# A nanobody against an acidic protein face

A glutamate on an exposed strand, surrounded by other acidic side chains, marks this site on a bacterial DUF3237 domain-containing protein. All structures here are models, and the effects on binding are computed estimates that no experiment has checked.

Target sequence: MLEPADFVDVVDHPYFPLAVGSRWVYEGEDDGEVERVEVVVTGRRREILGISATVVRDTVYVDGELAEDTFDWFAQDRDGNVWYLGEDTREFENGVAVSAAGAWEAGIDGAKPGIVMLAEPASGDAYRQELYEGEAEDMARVVDVAAERTVPTGTYQDVLVTEDWNPLDPDVFEEKWYAAGVGLIGERKLTGGKGRVELIEFTAGG

Starting nanobody: DVQLQASGGGSVQAGGSLRLSCVASQNLKYFKSMGWYRQVPGSQRERVALITKSGATYAGSVEGRFTISRDNAKNSIYLQMNNLKPEDSAVYYCRAERRHAYWGQGTQVTVSS

Backbone model:
């Protein structure tokens, strides 16, 4: 299936660049709560199924308080696809960890690797981002590769737009926006409310 | 971990009533929304009722017949189902959400004509 020799030690996909030290900050609202998301490509590596994965830390603050702290694991194959190998995540309430829901690791308890970014995404392409039956089954579809989007960091052309959903949960349906050289620049809920977060700061690593 | 446990399903004649219960392991204040969903074999799960701080909303097919409520002291939400119809037969699930969605195990409701 996936062979370690088919992977490289960097993730440099134009729409999903993970140079060490890269940092994104997003802000927005989700159902009346103010969200701030900080994402940092750490210098850490994690071995999953023999594959050396890049470790990305994703920290969410709701109304200024820590709500979620996640470490995501990604690896790029030689064809240029960026694989999602799992996450270690914790939810917090009043400074106390209260849940690890959503955590998974490829190769443990039947969980399998997914795709976070196709090597050459084209409109109509669909892929499974997470496959841990009954637990994490997120899907994505490319709906536009030439969109224009404006967020606080600027106006971007040729934006890659995906729709993301969960077959097991009718209230999970989102749109995500990716810009070349940057990665994710924003996202919004398409059902279940008006949640939207947008990139307010980006610093490339390397 | 956060867990939900649904109960109260059963068999009833058309026109009858049932009350479903869902007990959470957390205070209900932890969640930003809670609701009831149902699924028949071969179909997608559908939302039946949702309760938030702003109040309750319902699917059109059940409005006026079903009532969602909560009891913070018991960490529980309920679905009172009145004037049941055969088309209400399904497995019913409770769902609660903060950063992630949590689902209870299903409870079967069967309405005989």

Numbering runs sequentially along each chain, without an antibody scheme. Mutated residues always belong to the nanobody, and their contact partners to the target. Each mutant is built on and compared with the template, the best design up to that point.

## CDR3, CDR1 and the acidic surface

What does R98->H + R99->K + H100->I do in CDR3? R98 only grazes E91, R99 forms salt bridges with E35 and E68, and H100 hydrogen-bonds to E68. The mutant scores far below the template. It has no reliable modeled pose, so contacts cannot show which mutation is responsible.

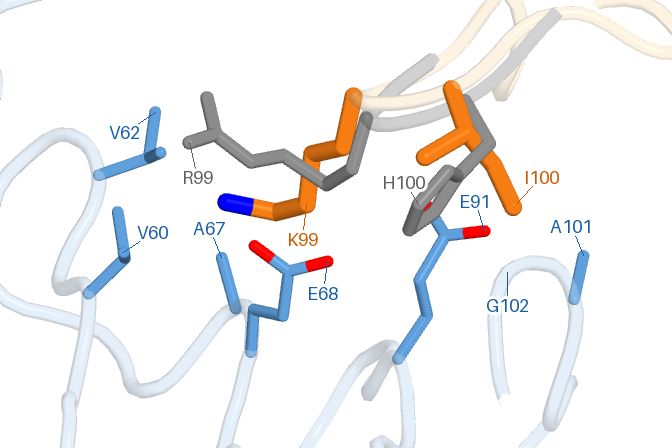
R99->K + H100->I laid onto the template's pose near E68 and E91, with old side chains gray, new ones orange and target residues blue. Dashes in these pictures mark polar contacts in a single prediction; the discussion ignores those that don't recur across predictions.

How does K32->R + M34->L fare in CDR1? K32 pairs with D30 and lies near the like-charged K189, while M34 has no steady partner. The two designs score about level. R32 keeps both neighbors and L34 stays off the target, so the chemistry changes little.

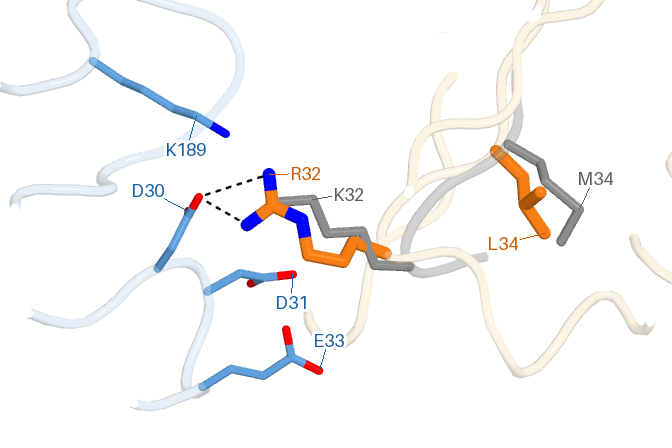
K32->R + M34->L with target D30, E33 and K189.

What follows from R95->K + H100->Y + A101->R? R95 bridges D169 and D171, H100 bonds to E68, and A101 brushes D169. The mutant roughly ties with the template. K95 preserves both salt bridges, Y100 bonds to T89 instead of E68, and R101 pairs with D169. Gains and losses may cancel.

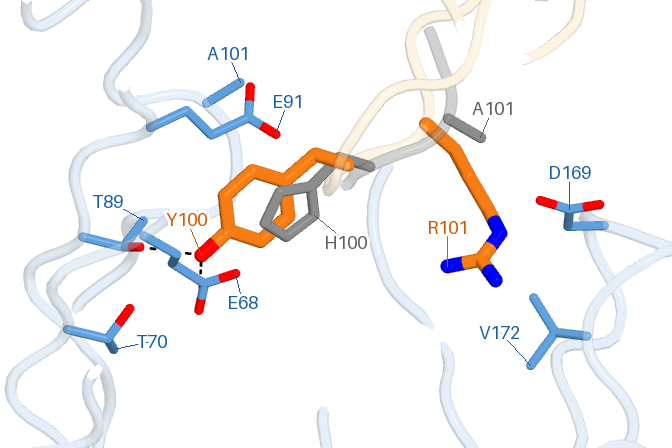
H100->Y + A101->R with target E68, T89, E91 and D169.

Where does R95->S + R99->A + Y102->H land? Both arginines form salt bridges, and Y102 hydrogen-bonds to target E91 and S99. It lands far below the template, with no dependable pose. Removing positive charge opposite so many carboxylates is a plausible cause.

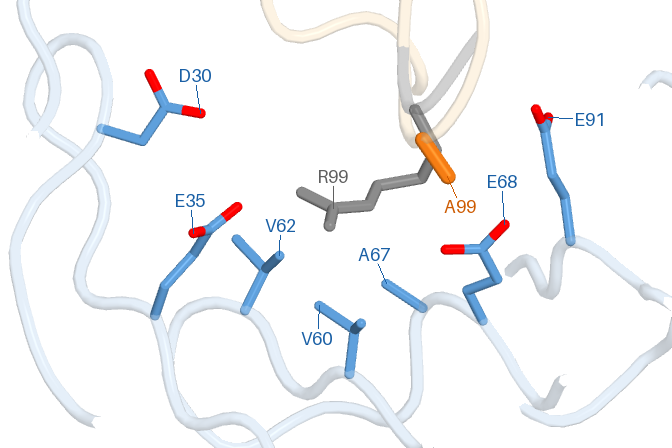
R99->A with target E35, V60, E68 and E91.

What about R95->L + R99->S, replacing the partners of D169 and D171 and of E35 and E68? This mutant scores well below the template. L95 hardly reaches D171, and S99 hydrogen-bonds to E68 and E91. Both sets of salt bridges vanish together, so their separate costs are unclear.

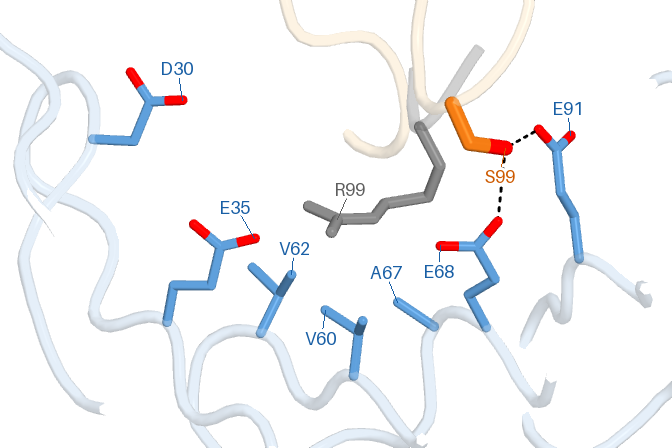
R99->S with target E35, E68 and E91.

## The strands around E91

How does A101->G + Y102->V compare? A101 skims D169, while Y102 bonds to target E91 and S99 and rests on target A101. It scores below the template. V102 has no lasting contact, and the nanobody's H100 lets go of target A101. Valine's short, nonpolar side chain is a likely cause, though glycine may also loosen the loop.

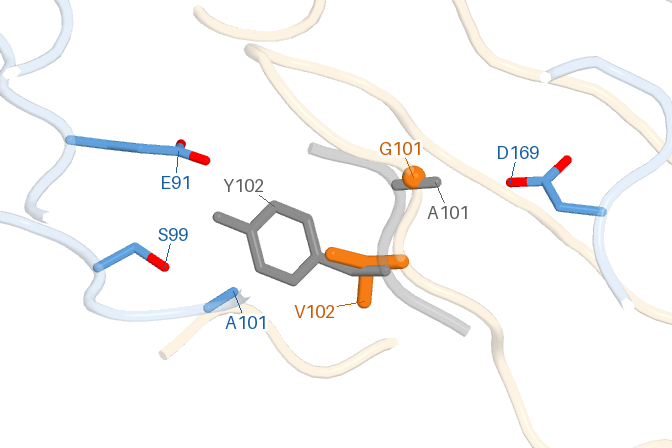
A101->G + Y102->V with target E91, S99, A101 and D169.

What happens with R98->N + R99->K + Y102->V? R98 is marginal at E91, R99 pairs with E35 and E68, and Y102 bonds to target E91 and S99. The score falls below the template's. N98 remains marginal, K99 merely lies against E68, and V102 grazes target A101. The missing salt bridges and hydrogen bonds probably share the blame.

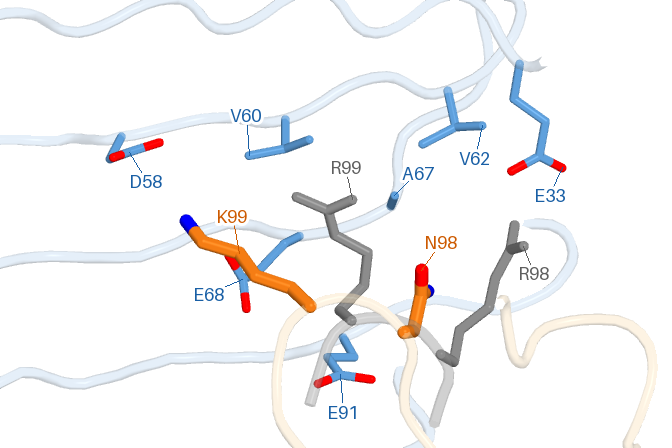
R98->N + R99->K with target V60, E68 and E91.

What is the effect of Y30->K + R99->K? Y30 bonds to E91 and leans on E93 and V98, and R99 bridges E35 and E68. The template scores above this mutant. K30 and K99 touch glutamates without forming salt bridges, although the nanobody's R98 gains one with E91. Added positive charge apparently needs the right geometry.

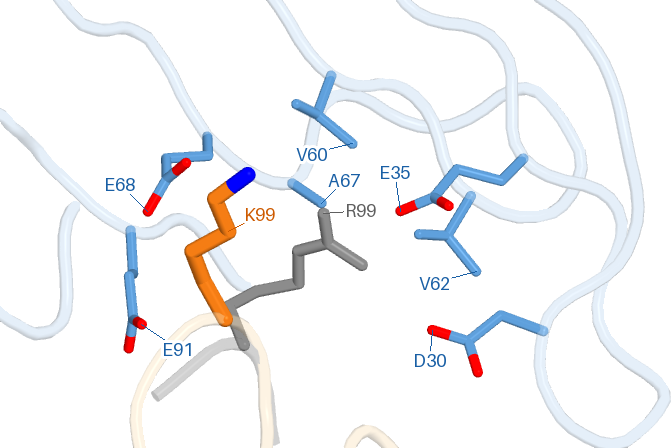
R99->K with target E35, E68 and E91.

How does E97->V + H100->Y + Y102->H perform? E97 is scarcely in contact with K189, H100 bonds to E68, and Y102 bonds to target E91 and S99. It scores far below the template. V97 has no stable partner, Y100 still bonds to E68, and H102 keeps only the E91 bond. These modest changes do not explain so large a drop.

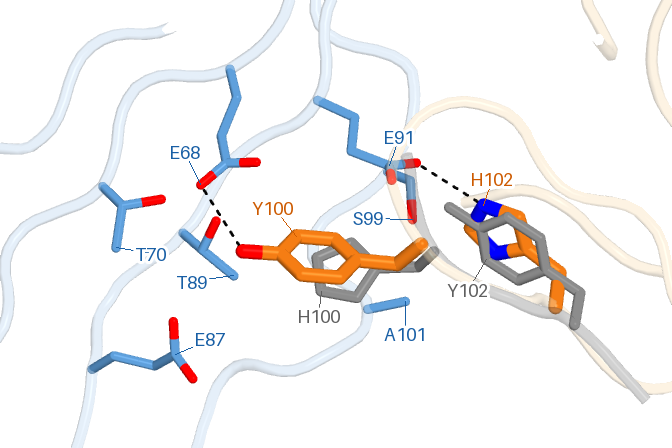
H100->Y + Y102->H with target E68, T89, E91 and S99.

What comes of R95->K + Y102->R? R95 pairs with D169 and D171, and Y102 bonds to target E91 and S99. This mutant scores above the template and replaces it, carrying both mutations forward. K95 holds both aspartates, R102 forms a salt bridge with E91 while still bonding to target S99, and the nanobody's R98 picks up E93. The added charge pairing is the likely benefit.

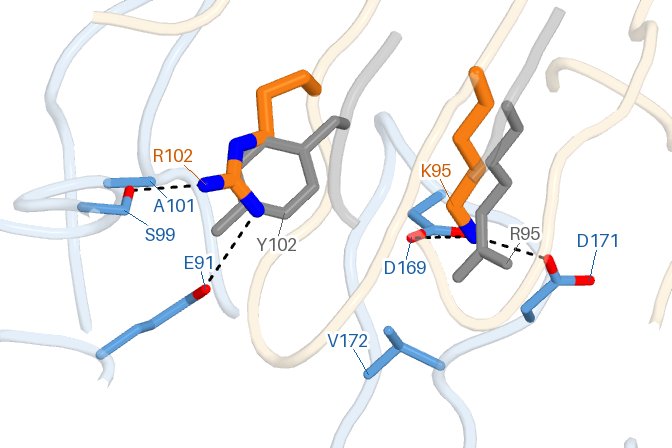
R95->K + Y102->R with target E91, S99, D169 and D171.

## E35, E68 and the neighboring loops

Where does Y30->M + R99->L + A101->D fall? Y30 bonds to E91, R99 bridges E35 and E68, and A101 just reaches D169. It falls far below the new template. M30 and L99 offer only nonpolar contact, and D101 puts negative charge beside D169. Repulsion probably compounds the lost polar bonds.

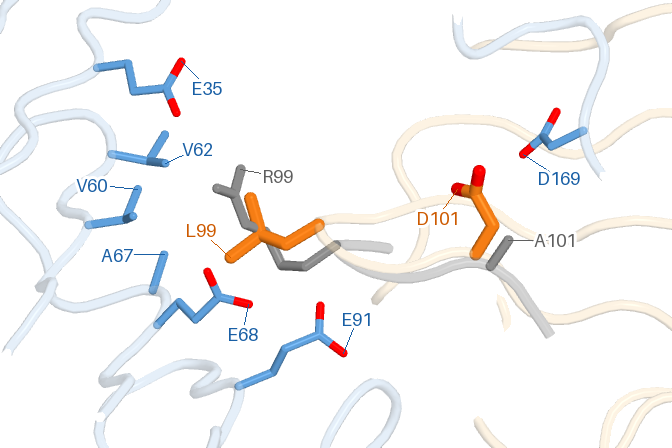
R99->L + A101->D with target E35, E68 and D169.

How does K32->R + R99->S + A101->P do? In this template K32 pairs with E33, R99 pairs with E35 and E68, and A101 brushes D169. Scoring above the template, the mutant takes its place with all three mutations. R32 bridges E33 and E35 and touches V62, while S99 fits against E68 and E91, keeping a backbone bond to E91. In CDR2, K53 gains D63 and S54 bonds to the D31 backbone.

K32->R earlier came in a neutral mutant and R99->S in a poor one, so context seems to matter. Serine may leave room for R32 to take over E35, and P101, still at the margin, may stiffen the loop.

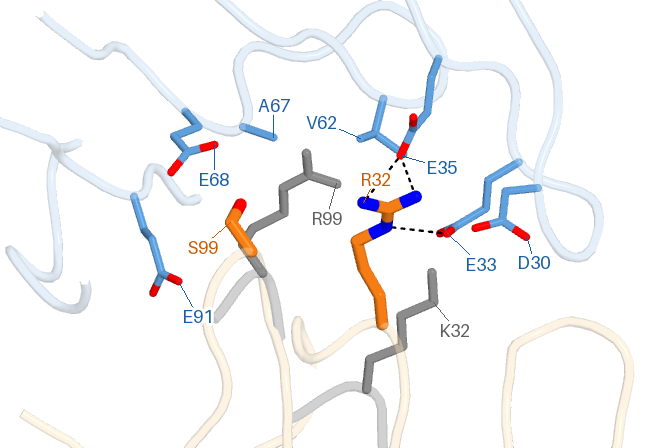
K32->R + R99->S with target E33, E35, V62, E68 and E91.

## The aspartate loop and the wider contact surface

What does K95->Y + R102->W bring? K95 bridges D169 and D171, and R102 holds target E91 and S99. The result scores far below the template. Y95 hydrogen-bonds to D169, W102 only rests on target A101, and the nanobody's Y37 loses D171. Neutral rings seem poor substitutes for these salt bridges.

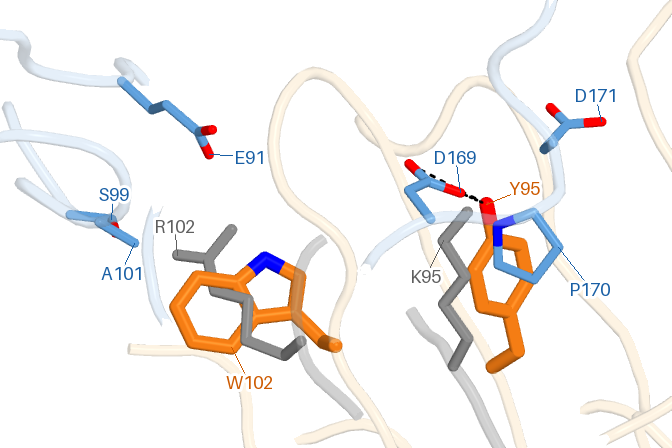
K95->Y + R102->W with target E91, A101, D169 and D171.

How does K53->R + S54->K + H100->R turn out? K53 pairs with D63, S54 bonds to the backbone of D31 and G32, and H100 bonds to E68. It scores well under the template. R100 gains salt bridges with E68 and E87, but R53 loses D63 and K54 keeps only the D31 bond. The CDR2 losses may outweigh the gain, though the contacts hardly account for the size of the drop.

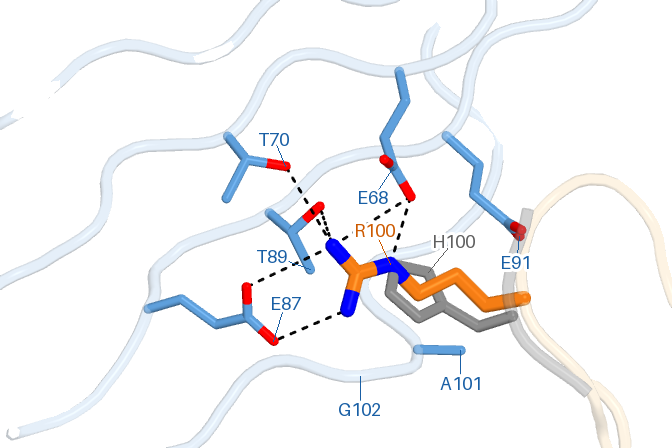
H100->R with target E68, T70, E87 and T89.

What results from R98->V + S99->N + R102->I? R98 now bridges E91 and E93, S99 lies against E68 and E91, and R102 also pairs with E91. The template scores far above this mutant. V98 and I102 make only glancing contact, and N99 retains just the backbone bond. Leaving E91 without its positive partners is the likeliest cause.

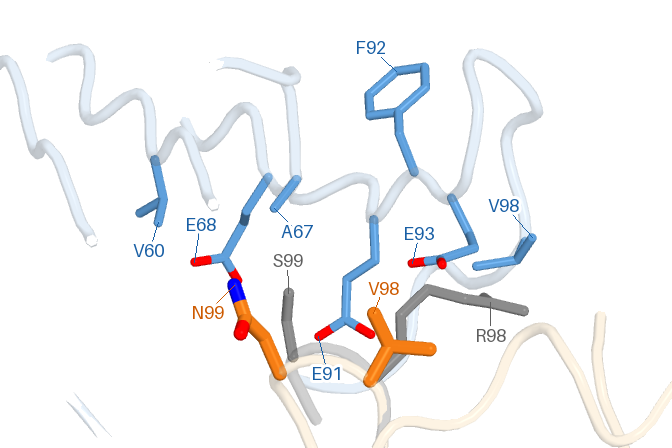
R98->V + S99->N with target E68, E91, E93 and V98.

What happens when P101->A + R102->Y restores two starting residues? P101 skims D169, and R102 engages target E91 and S99. The mutant scores below the template. A101 stays peripheral, Y102 hydrogen-bonds to both of arginine's partners but cannot form a salt bridge, and the nanobody's K53 loses D63. This fits a preference for charge at 102, though losing proline may contribute.

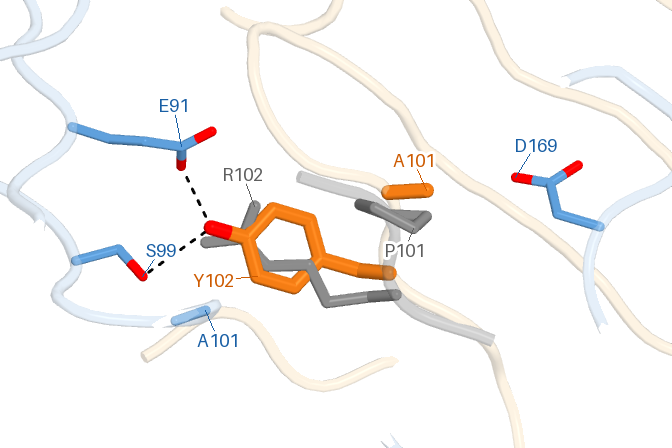
P101->A + R102->Y with target E91, S99 and D169.

How does R32->K + K95->G + S99->G rank? R32 pairs with E33 and E35, K95 pairs with D169 and D171, and S99 sits against E68 and E91. Its score is far below the template's. K32 bridges D30 and E35, but G95 loses steady contact and G99 nearly does. Abandoning the aspartates probably hurts, and the glycines may make CDR3 too flexible.

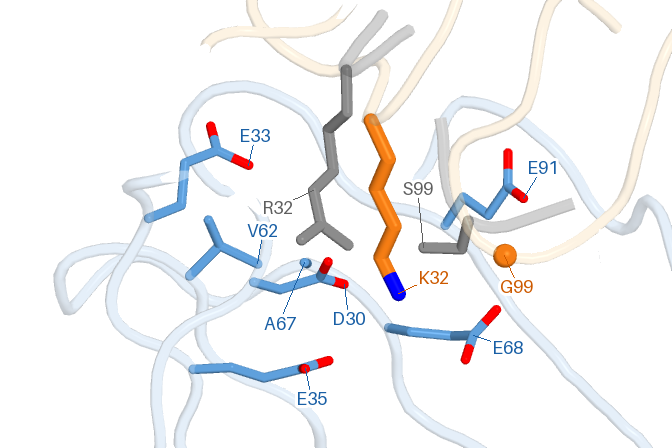
R32->K + S99->G with target D30, E35, E68 and E91.

What does S99->F + P101->T change? S99 makes a backbone bond to E91, and P101 lightly touches D169. This mutant scores far beneath the template. F99 spreads over V60, A67, E68 and E91 without that bond, and T101 bonds to D169. Elsewhere, the nanobody's R32, K53 and S54 lose contacts with V62, D63 and D31, suggesting that the bulky ring displaces the neighboring loops.

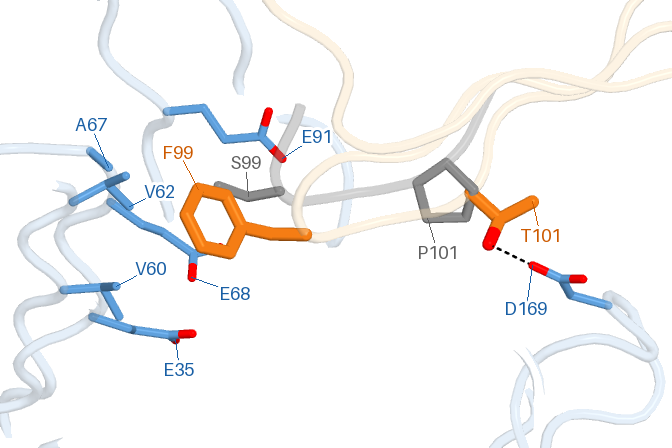
S99->F + P101->T with target V60, A67, E91 and D169.

## What this target wants

The best design carries K32->R + R95->K + R99->S + A101->P + Y102->R. It scores far above the starting nanobody and has a confidently predicted interface.

Final nanobody: DVQLQASGGGSVQAGGSLRLSCVASQNLKYFRSMGWYRQVPGSQRERVALITKSGATYAGSVEGRFTISRDNAKNSIYLQMNNLKPEDSAVYYCKAERSHPRWGQGTQVTVSS

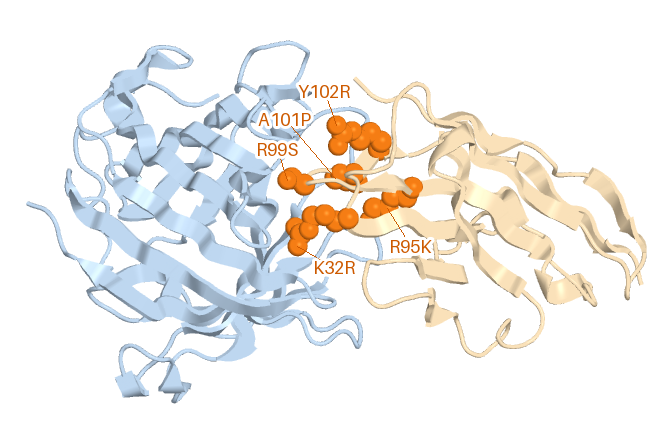
The final complex, with the target pale blue, the nanobody pale orange and the changed side chains as orange spheres.

The predictions favor positive side chains placed against particular carboxylates. Nanobody position 95 wants lysine or arginine for D169 and D171, supported by framework Y37 and R47. Arginines at 98 and 102 suit E91, with R98 also reaching E93. R32 serves E33 and E35, and H100 holds E68. In CDR2, K53 meets D63 while S54 bonds to the target's backbone.

Position 99 depends on its neighbors: arginine serves in the starting design, while serine is favored alongside R32, K95, P101 and R102. Since mutations always come in groups, these preferences are inferences.

The models argue against neutral residues at 95, nonpolar ones at 102, large hydrophobic ones at 99, and an acid at 101 beside target D169. They also give no support to adding positive charge indiscriminately, especially at the expense of existing bonds.